# Reading a minibinder's interface with phage PVL protein

The target is phage PVL protein: MKIKVKKEMRLDELIKWARENPDLSQGKIFFSTGFSDGFVRFHPNTNKCSTSSFIPIDIPFIVDIEKEVTEETKFDRLLEVYEIQEGVYKSALHKGISLNERFEDDNIFPTKAFYILNDDMTMTLIWKDGELVE

The starting minibinder is: ETVTETFDLKDNEELLVAKNENKNGTVTSAILKDEDTDDPPELLALVHIFKDGSVEFFKLAPITIEIEQ

Folding the sequences together gives this model.
């Protein structure tokens, strides 16, 4: 099962990612965030890089990447929502662990959901009520 | 439908409201972030509107919410 997650990349990271993943980068255009506009495009079939005339090197791009999700997949920021009593929720942010690693610990309170906290602070649901989401 | 939130912000805190639309529906979240530290962000509230129209609302902080129906 694959989901799209949002990853923040600076220009050098974006170019490295594109070189390492040409089947994913070709045909894509990425816009910078922040105060200045800029884009990087990787051309179809050739993966050649073209850019706007000026690109800020320190302002990142938000890249949608596909990530394979299993109970063994590790996530940089895995956010757990759990219920301490009916209708009362708490959250816990886990760094660099998988669902299986989280479930190895004893859990007093039932987990309602796991989300990925993306680099742009949006969230992507991956697990709800005992099951990975479709 | 009206949702009203109140909370105290410290000088170095920022409230981030983010919306993500994907195949699992729309997630709207309110996160408290400390801009001066590497402390993890704190989730205050999360509303998930699923594609079938069902809604999950997680209120995690003691905030005032008004919902008109």
């Amino acid at each position: 099962m694959k989901i799209k997650v949002k990853k923040e990349m600076r220009l050098d990271e974006l170019i490295k990612w594109a070189r390492e993943n040409p089947d994913l980068s070709q045909g894509k255009i990425f816009f910078s965030t922040g105060f200045s506009d800029g884009f990087v495009r990787f051309h179809p079939n050739t993966n050649k890089c073209s850019t706007s005339s000026f690109i800020p090197i320190d302002i990142p791009f938000i890249v949608d990447i596909e990530k394979e999700v299993t109970e063994e997949t590790k996530f940089d920021r895995l956010l757990e929502v759990y219920e301490i009593q009916e209708g009362v929720y708490k959250s816990a942010l886990h760094k660099g662990i998988s669902l299986n690693e989280r479930f190895e610990d004893d859990n007093i309170f039932p987990t309602k959901a796991f989300y990925i906290l993306n680099d742009d602070m949006t969230m992507t649901l991956i697990w709800k009520d005992g099951e990975l989401v479709e | 439908e009206t949702v009203t939130e109140t909370f105290d912000l410290k000088d170095n805190e920022e409230l981030l409201v983010a919306k993500n639309e994907n195949k699992n529906g729309t997630v709207t979240s309110a996160i408290l972030k400390d801009e001066d530290t590497d402390d993890p962000p704190e989730l205050l509230a999360l509303v998930h509107i699923f594609k079938d129209g069902s809604v999950e609302f997680f209120k995690l902080a003691p905030i005032t919410i008004e919902i008109e129906q």

All structures and effects on binding described here come from a prediction model, so they are presumably sensible guesses and not measurements.

## The binder's sheet and a flanking loop

What happens when the binder changes asparagine 20 to serine in strand 2, and asparagine 22 to methionine in the following loop? The pair is predicted to be very harmful compared with the starting design, which remains the reference, meaning the best design so far.

In the reference, Asn20 rests against target Thr122 and hydrogen-bonds to Thr124 and the backbone of Met123, while Asn22 only grazes Thr124. Serine may be too short here, or methionine too bulky, but this design cannot be placed reliably, and neither change can be blamed alone.

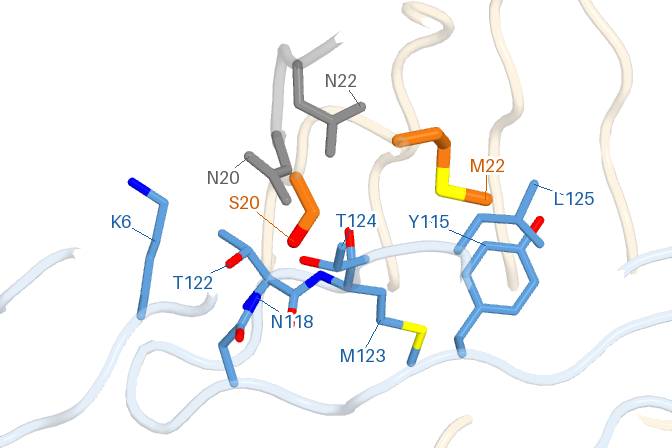
Asparagine 20 to serine and asparagine 22 to methionine, overlaid on the reference pose near target Thr122, Met123 and Thr124, with old side chains gray, new ones orange and target residues blue. In every panel, a dashed line is a polar contact in that particular model; the text counts only contacts that most of the models share.

What about phenylalanine 50 to aspartate in strand 4, with glutamate 56 to histidine in strand 5? Together they are predicted to diminish binding sharply. Binder Phe50 normally covers target Leu125 and Lys128, and Glu56 also leans on that lysine. No dependable pose emerges, but a short, charged aspartate is plausibly a poor partner for leucine. The histidine may contribute too.

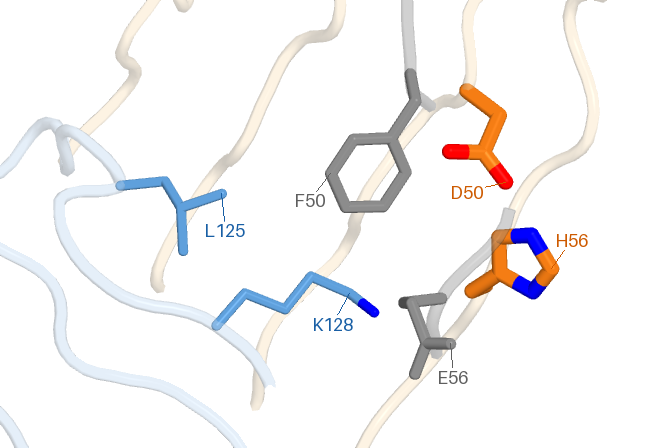
Phenylalanine 50 to aspartate and glutamate 56 to histidine, overlaid on the reference pose beside target Leu125 and Lys128.

Further along strand 5, how does phenylalanine 58 to asparagine fare? It is predicted to be very harmful. The ring lies against target Val81, Tyr89 and Lys112, whereas asparagine finds no lasting contact, and binder Phe50 also comes away from target Leu125. This patch seems to need a broad nonpolar surface, which a small amide cannot supply.

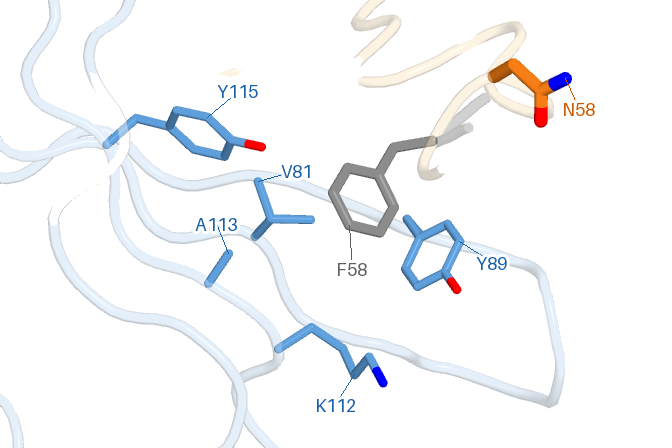
Phenylalanine 58 to asparagine, with target Val81, Tyr89 and Lys112.

And histidine 48 to threonine, in strand 4? This change is predicted to diminish binding greatly. His48 hydrogen-bonds to target Tyr115 and sits against Leu125. The threonine design has no trustworthy pose to inspect, but its shorter, branched side chain probably cannot fill the space that the ring occupies.

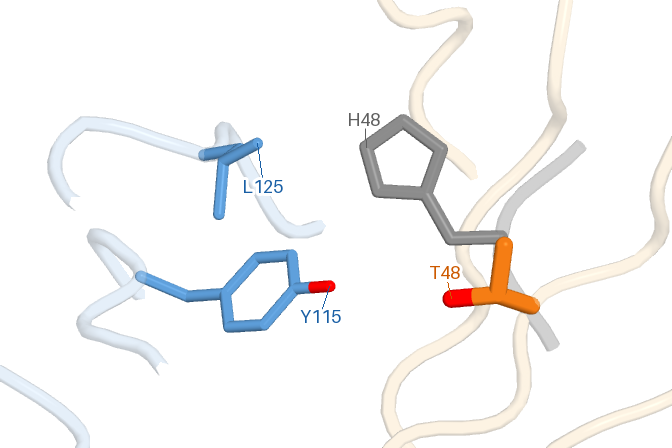
Histidine 48 to threonine, overlaid on the reference pose near target Tyr115 and Leu125.

What would you expect from isoleucine 31 to tryptophan, in strand 3? It is predicted to boost binding, and this design becomes the reference.

Isoleucine touches target Met121 and Met123; tryptophan touches Met121 and Leu117. Nearby, binder Ala18 gains target Met121, Val27 gains Met123, and Ser29 trades its Met123 contact for a hydrogen bond to the Met121 backbone. The large indole seems to seat the sheet better on this greasy patch, although binder Asn20 loses its bond to Thr124 and Leu43 leaves Ser91.

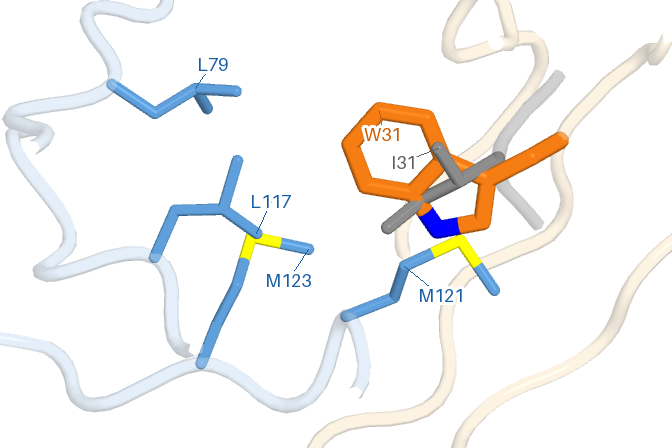
Isoleucine 31 to tryptophan, among target Leu79, Leu117, Met121 and Met123.

Back in the loop, what does asparagine 22 to glutamine do? The model predicts it to be harmful. The longer amide settles against target Thr124, which asparagine only brushes, but binder Val27 loses target Met123 and His48 loses its hydrogen bond to Tyr115. Accommodating a longer side chain here may unsettle the sheet.

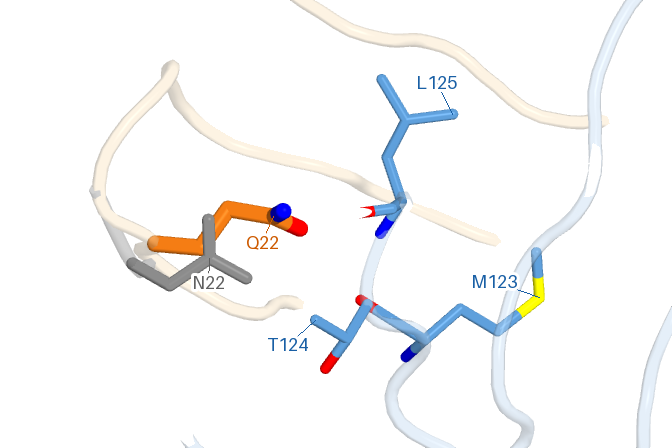
Asparagine 22 to glutamine, beside target Met123, Thr124 and Leu125.

Suppose strand 4 changes leucine 43 to serine: what follows? Binding is predicted to diminish steeply. Leu43 meets target Leu79, while serine holds no consistent contact. Binder Trp31 gains target Met123 and a bond to the Met121 backbone, and Asn24 reaches Val133, yet these do not compensate. The likely need at position 43 is hydrophobic bulk.

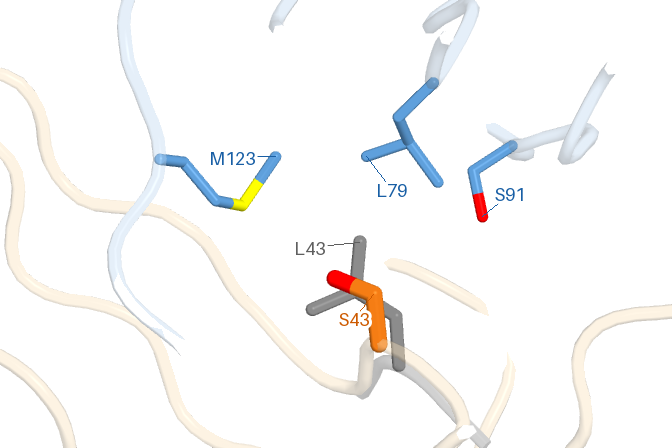
Leucine 43 to serine, facing target Leu79, Ser91 and Met123.

## Strands 1, 2 and 5 and the loop beyond

How does asparagine 20 to histidine combine with leucine 60 to phenylalanine, in the loop after strand 5? The combination is predicted to be harmless, with no clear gain, so the reference stays.

His20 keeps target Thr122 but lacks the hydrogen bond to the Met123 backbone. Phe60 retains leucine's contacts with target Tyr89, Lys90 and Ser91 and adds Val81, while binder Glu56 forms a salt bridge with Lys112. A loss and a gain may cancel, or both may matter little.

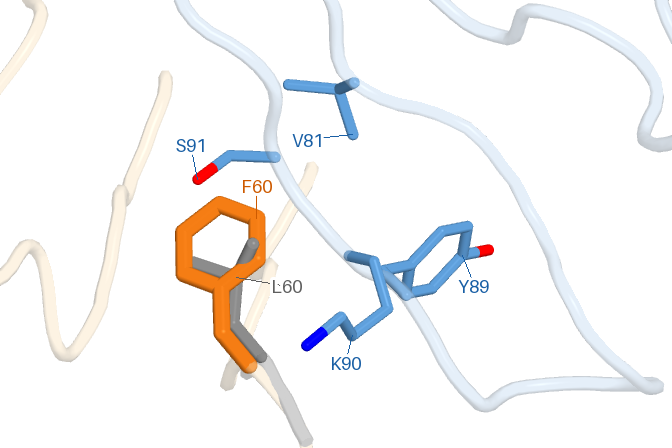
Leucine 60 to phenylalanine, with target Val81, Tyr89, Lys90 and Ser91.

What if asparagine 20 to glutamine comes with phenylalanine 58 to arginine? This design is predicted to be harmful to binding. Gln20 preserves asparagine's contacts, but Arg58 fails to hold target Val81, Tyr89 and Lys112. Binder Val27, Phe50 and Glu56 lose contacts, while Asn24, Trp31 and Phe57 gain others. Replacing a ring with a positive charge near a lysine is the likelier cause, though the changes are not separated.

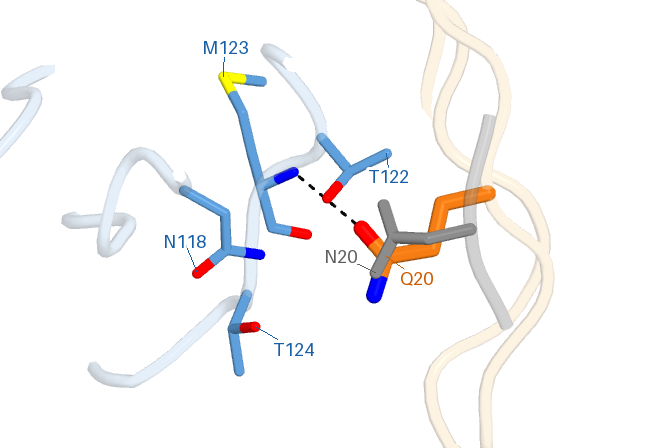
Asparagine 20 to glutamine, near target Thr122, Met123 and Thr124.

Over in strand 1, what comes of glutamate 5 to phenylalanine? It is predicted to be helpful, and joins Trp31 in the reference. Neither side chain has a stable contact with the target. Elsewhere, binder Leu43 leaves target Leu79, Phe50 and Glu56 lose their close fit against Lys128, and Glu56 approaches the similarly charged Asp129. These contacts do not explain the improvement.

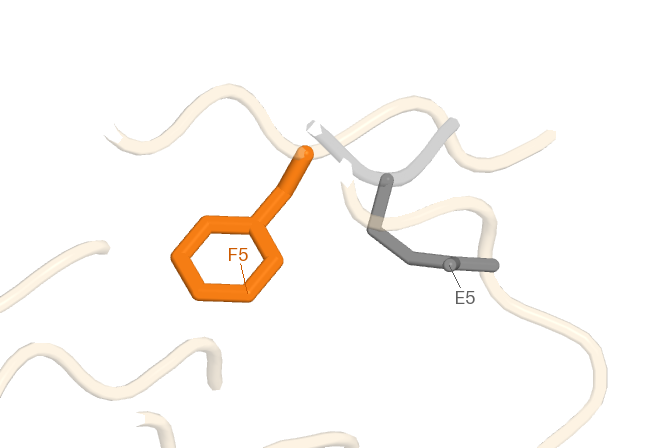
Glutamate 5 to phenylalanine, with no target residue near enough to draw.

## Strands 4 and 5 and their neighbouring loops

What does phenylalanine 50 to tryptophan do in strand 4? It is predicted to be harmless, and the reference keeps phenylalanine. Either ring lies on target Leu125. Binder Leu43 regains target Leu79 and His48 settles against Tyr115, while Leu16 loses Met121 and Val27 loses Tyr115. An aromatic face appears sufficient, with no reward for enlarging it.

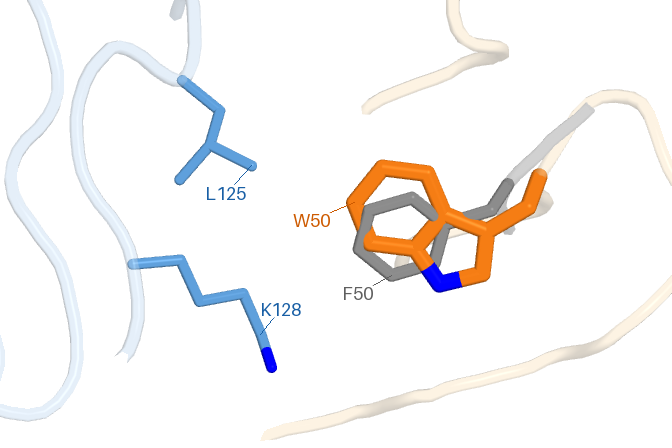
Phenylalanine 50 to tryptophan, beside target Leu125 and Lys128.

And removing a charge from strand 5, with glutamate 56 to glutamine? Predicted binding hardly moves, so the change is not kept. In this reference, Glu56 forms a salt bridge with target Lys128 but also lies near Asp129. Glutamine only skims the lysine, which binder Phe50 now touches. Losing an attraction along with a repulsion may leave the balance even.

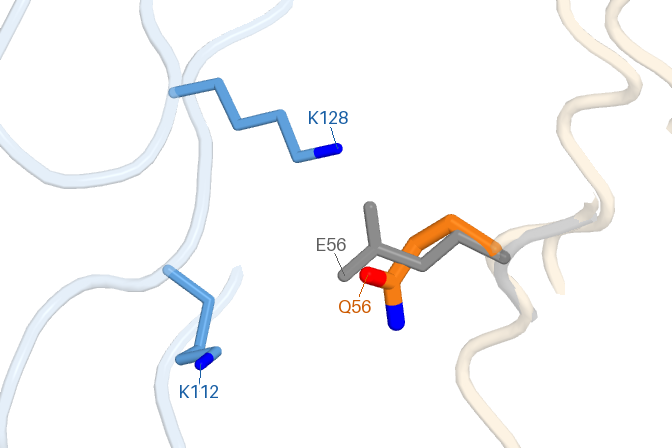
Glutamate 56 to glutamine, with target Lys112 and Lys128.

How does the loop respond to leucine 60 to valine? The change is predicted to be harmless, leaving the reference in place. Leucine spans target Tyr89, Lys90 and Ser91, whereas the shorter valine reaches only Lys90. That suggests leucine's additional contacts contribute little.

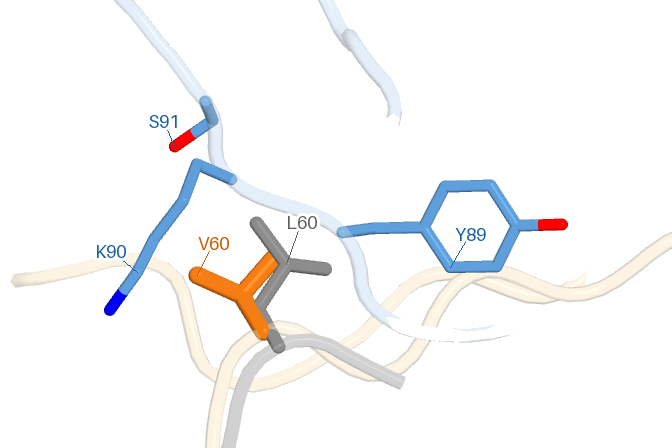
Leucine 60 to valine, next to target Tyr89, Lys90 and Ser91.

In the loop before strand 4, what about proline 41 to tyrosine? Its predicted effect is neutral, and proline stays. Both residues touch target Met121, and with tyrosine present binder Leu16 loses that same methionine. The larger ring finds no new partner, which may be why it adds nothing.

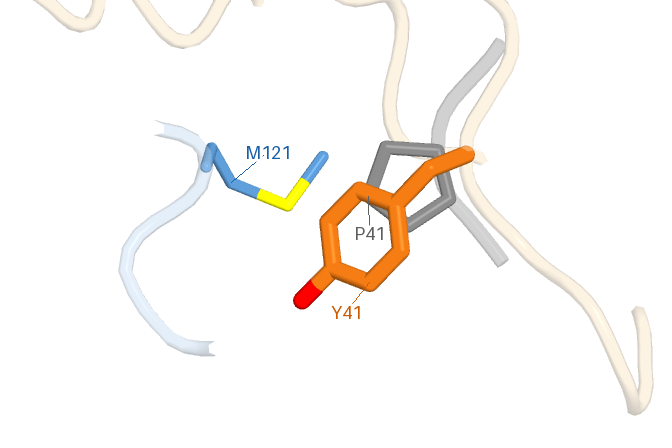
Proline 41 to tyrosine, beside target Met121.

What happens when phenylalanine 57 to isoleucine, in strand 5, accompanies leucine 60 to phenylalanine? The pair is predicted to boost binding, and both changes enter the reference.

Position 57 only grazes target Tyr89 with either side chain. Phe60 adds target Val81 to Tyr89, Lys90 and Ser91. Binder Leu43 picks up Leu79 and Met123, Phe50 regains Lys128, and Glu56 is no longer near Asp129, though Pro41 leaves Met121. Nonpolar contact seems to improve across the sheet, but Phe60 cannot take sole credit, since its earlier pairing with His20 is neutral.

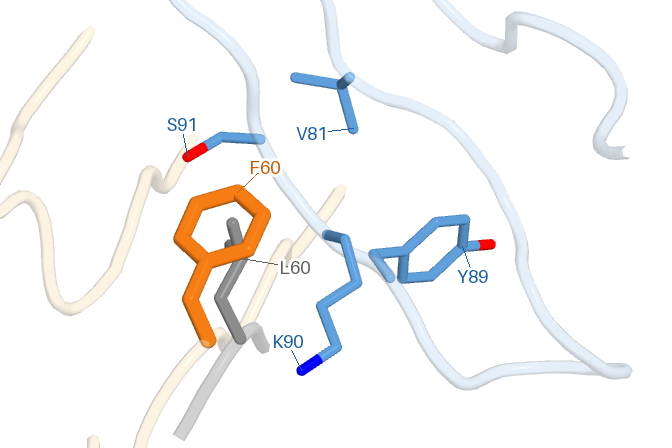
Leucine 60 to phenylalanine, against target Val81, Tyr89, Lys90 and Ser91.

How does leucine 43 to phenylalanine compare? It is predicted to be harmless but no better, so leucine remains. The ring keeps target Leu79 and Met123 and adds Ser91. Set beside the serine design, this suggests that the position needs a sizeable hydrophobic group and is flexible about its shape.

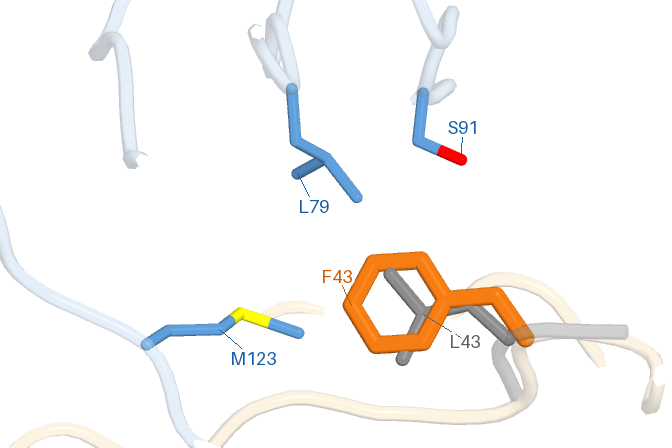
Leucine 43 to phenylalanine, with target Leu79, Ser91 and Met123.

## Around the target's methionine-bearing strand

What do you expect from alanine 18 to lysine in strand 2, with valine 27 to threonine in strand 3? Binding is predicted to stay about level, and neither is retained.

Lys18 touches target Met121 and Thr122 as alanine does, perhaps through its hydrocarbon stem. Thr27, similar in shape to valine, keeps Tyr115 and adds Met123. Binder Asn20 and Asn24 gain hydrogen bonds to the target while Lys23 and His48 lose theirs, an apparently even exchange.

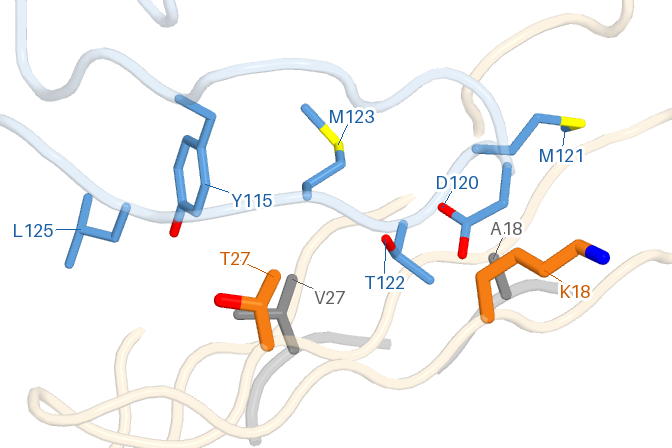
Alanine 18 to lysine and valine 27 to threonine, near target Tyr115, Met121, Thr122 and Met123.

And lysine 19 to proline in strand 2, with leucine 46 to isoleucine in strand 4? These are predicted to be harmless, and the reference is unchanged. Position 19 scarcely meets target Thr122 either way, and Ile46 preserves leucine's contacts with Tyr115 and Met123. Binder Asn22 and Ser29 gain contacts, which may offset His48 losing its bond to target Tyr115 and Phe50 leaving Leu125.

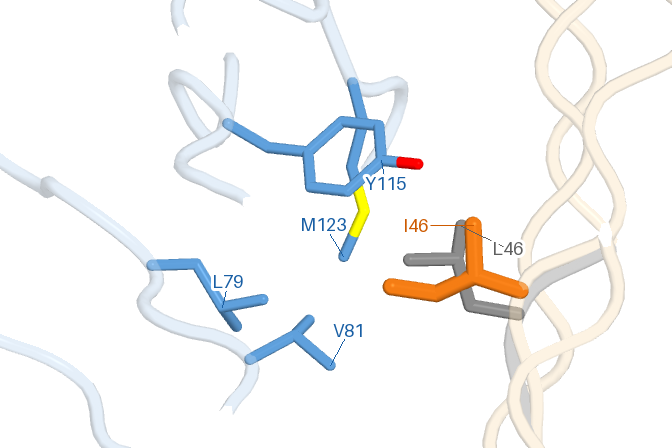
Leucine 46 to isoleucine, among target Leu79, Val81, Tyr115 and Met123.

## The whole interface

The best design carries glutamate 5 to phenylalanine, isoleucine 31 to tryptophan, phenylalanine 57 to isoleucine and leucine 60 to phenylalanine. It is predicted to bind far better than the start, with a confidently modelled interface.

Its sequence is: ETVTFTFDLKDNEELLVAKNENKNGTVTSAWLKDEDTDDPPELLALVHIFKDGSVEIFKFAPITIEIEQ

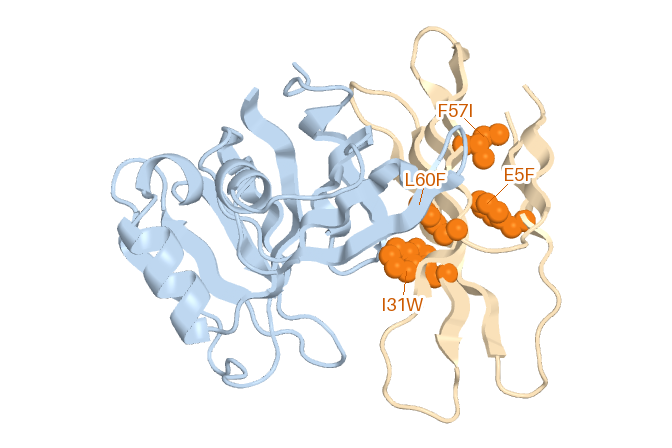
The whole final complex, with the target pale blue, the binder pale orange and side chains that differ from the start as orange spheres.

So what does this target want? The predictions favor a broad, mostly hydrophobic sheet. Binder Trp31 covers target Leu117, Met121 and Met123; leucine or phenylalanine at 43 meets Leu79; His48 lies against Tyr115 and Leu125; and Phe58 covers Val81, Tyr89 and Lys112. Either phenylalanine or tryptophan suits position 50. Phe60 is favored together with Ile57, and Phe5 is favored for reasons the contacts do not reveal.

Binder Asn20, Lys23 and Ser29 add hydrogen bonds to the target's backbone, although individual polar contacts appear exchangeable, and position 56 need not be charged. The predictions argue against small polar side chains at 43, 48 and 58, and against lengthening Asn22 to glutamine. Serine at 20, aspartate at 50 and arginine at 58 are also suspect, though each is seen only alongside another change.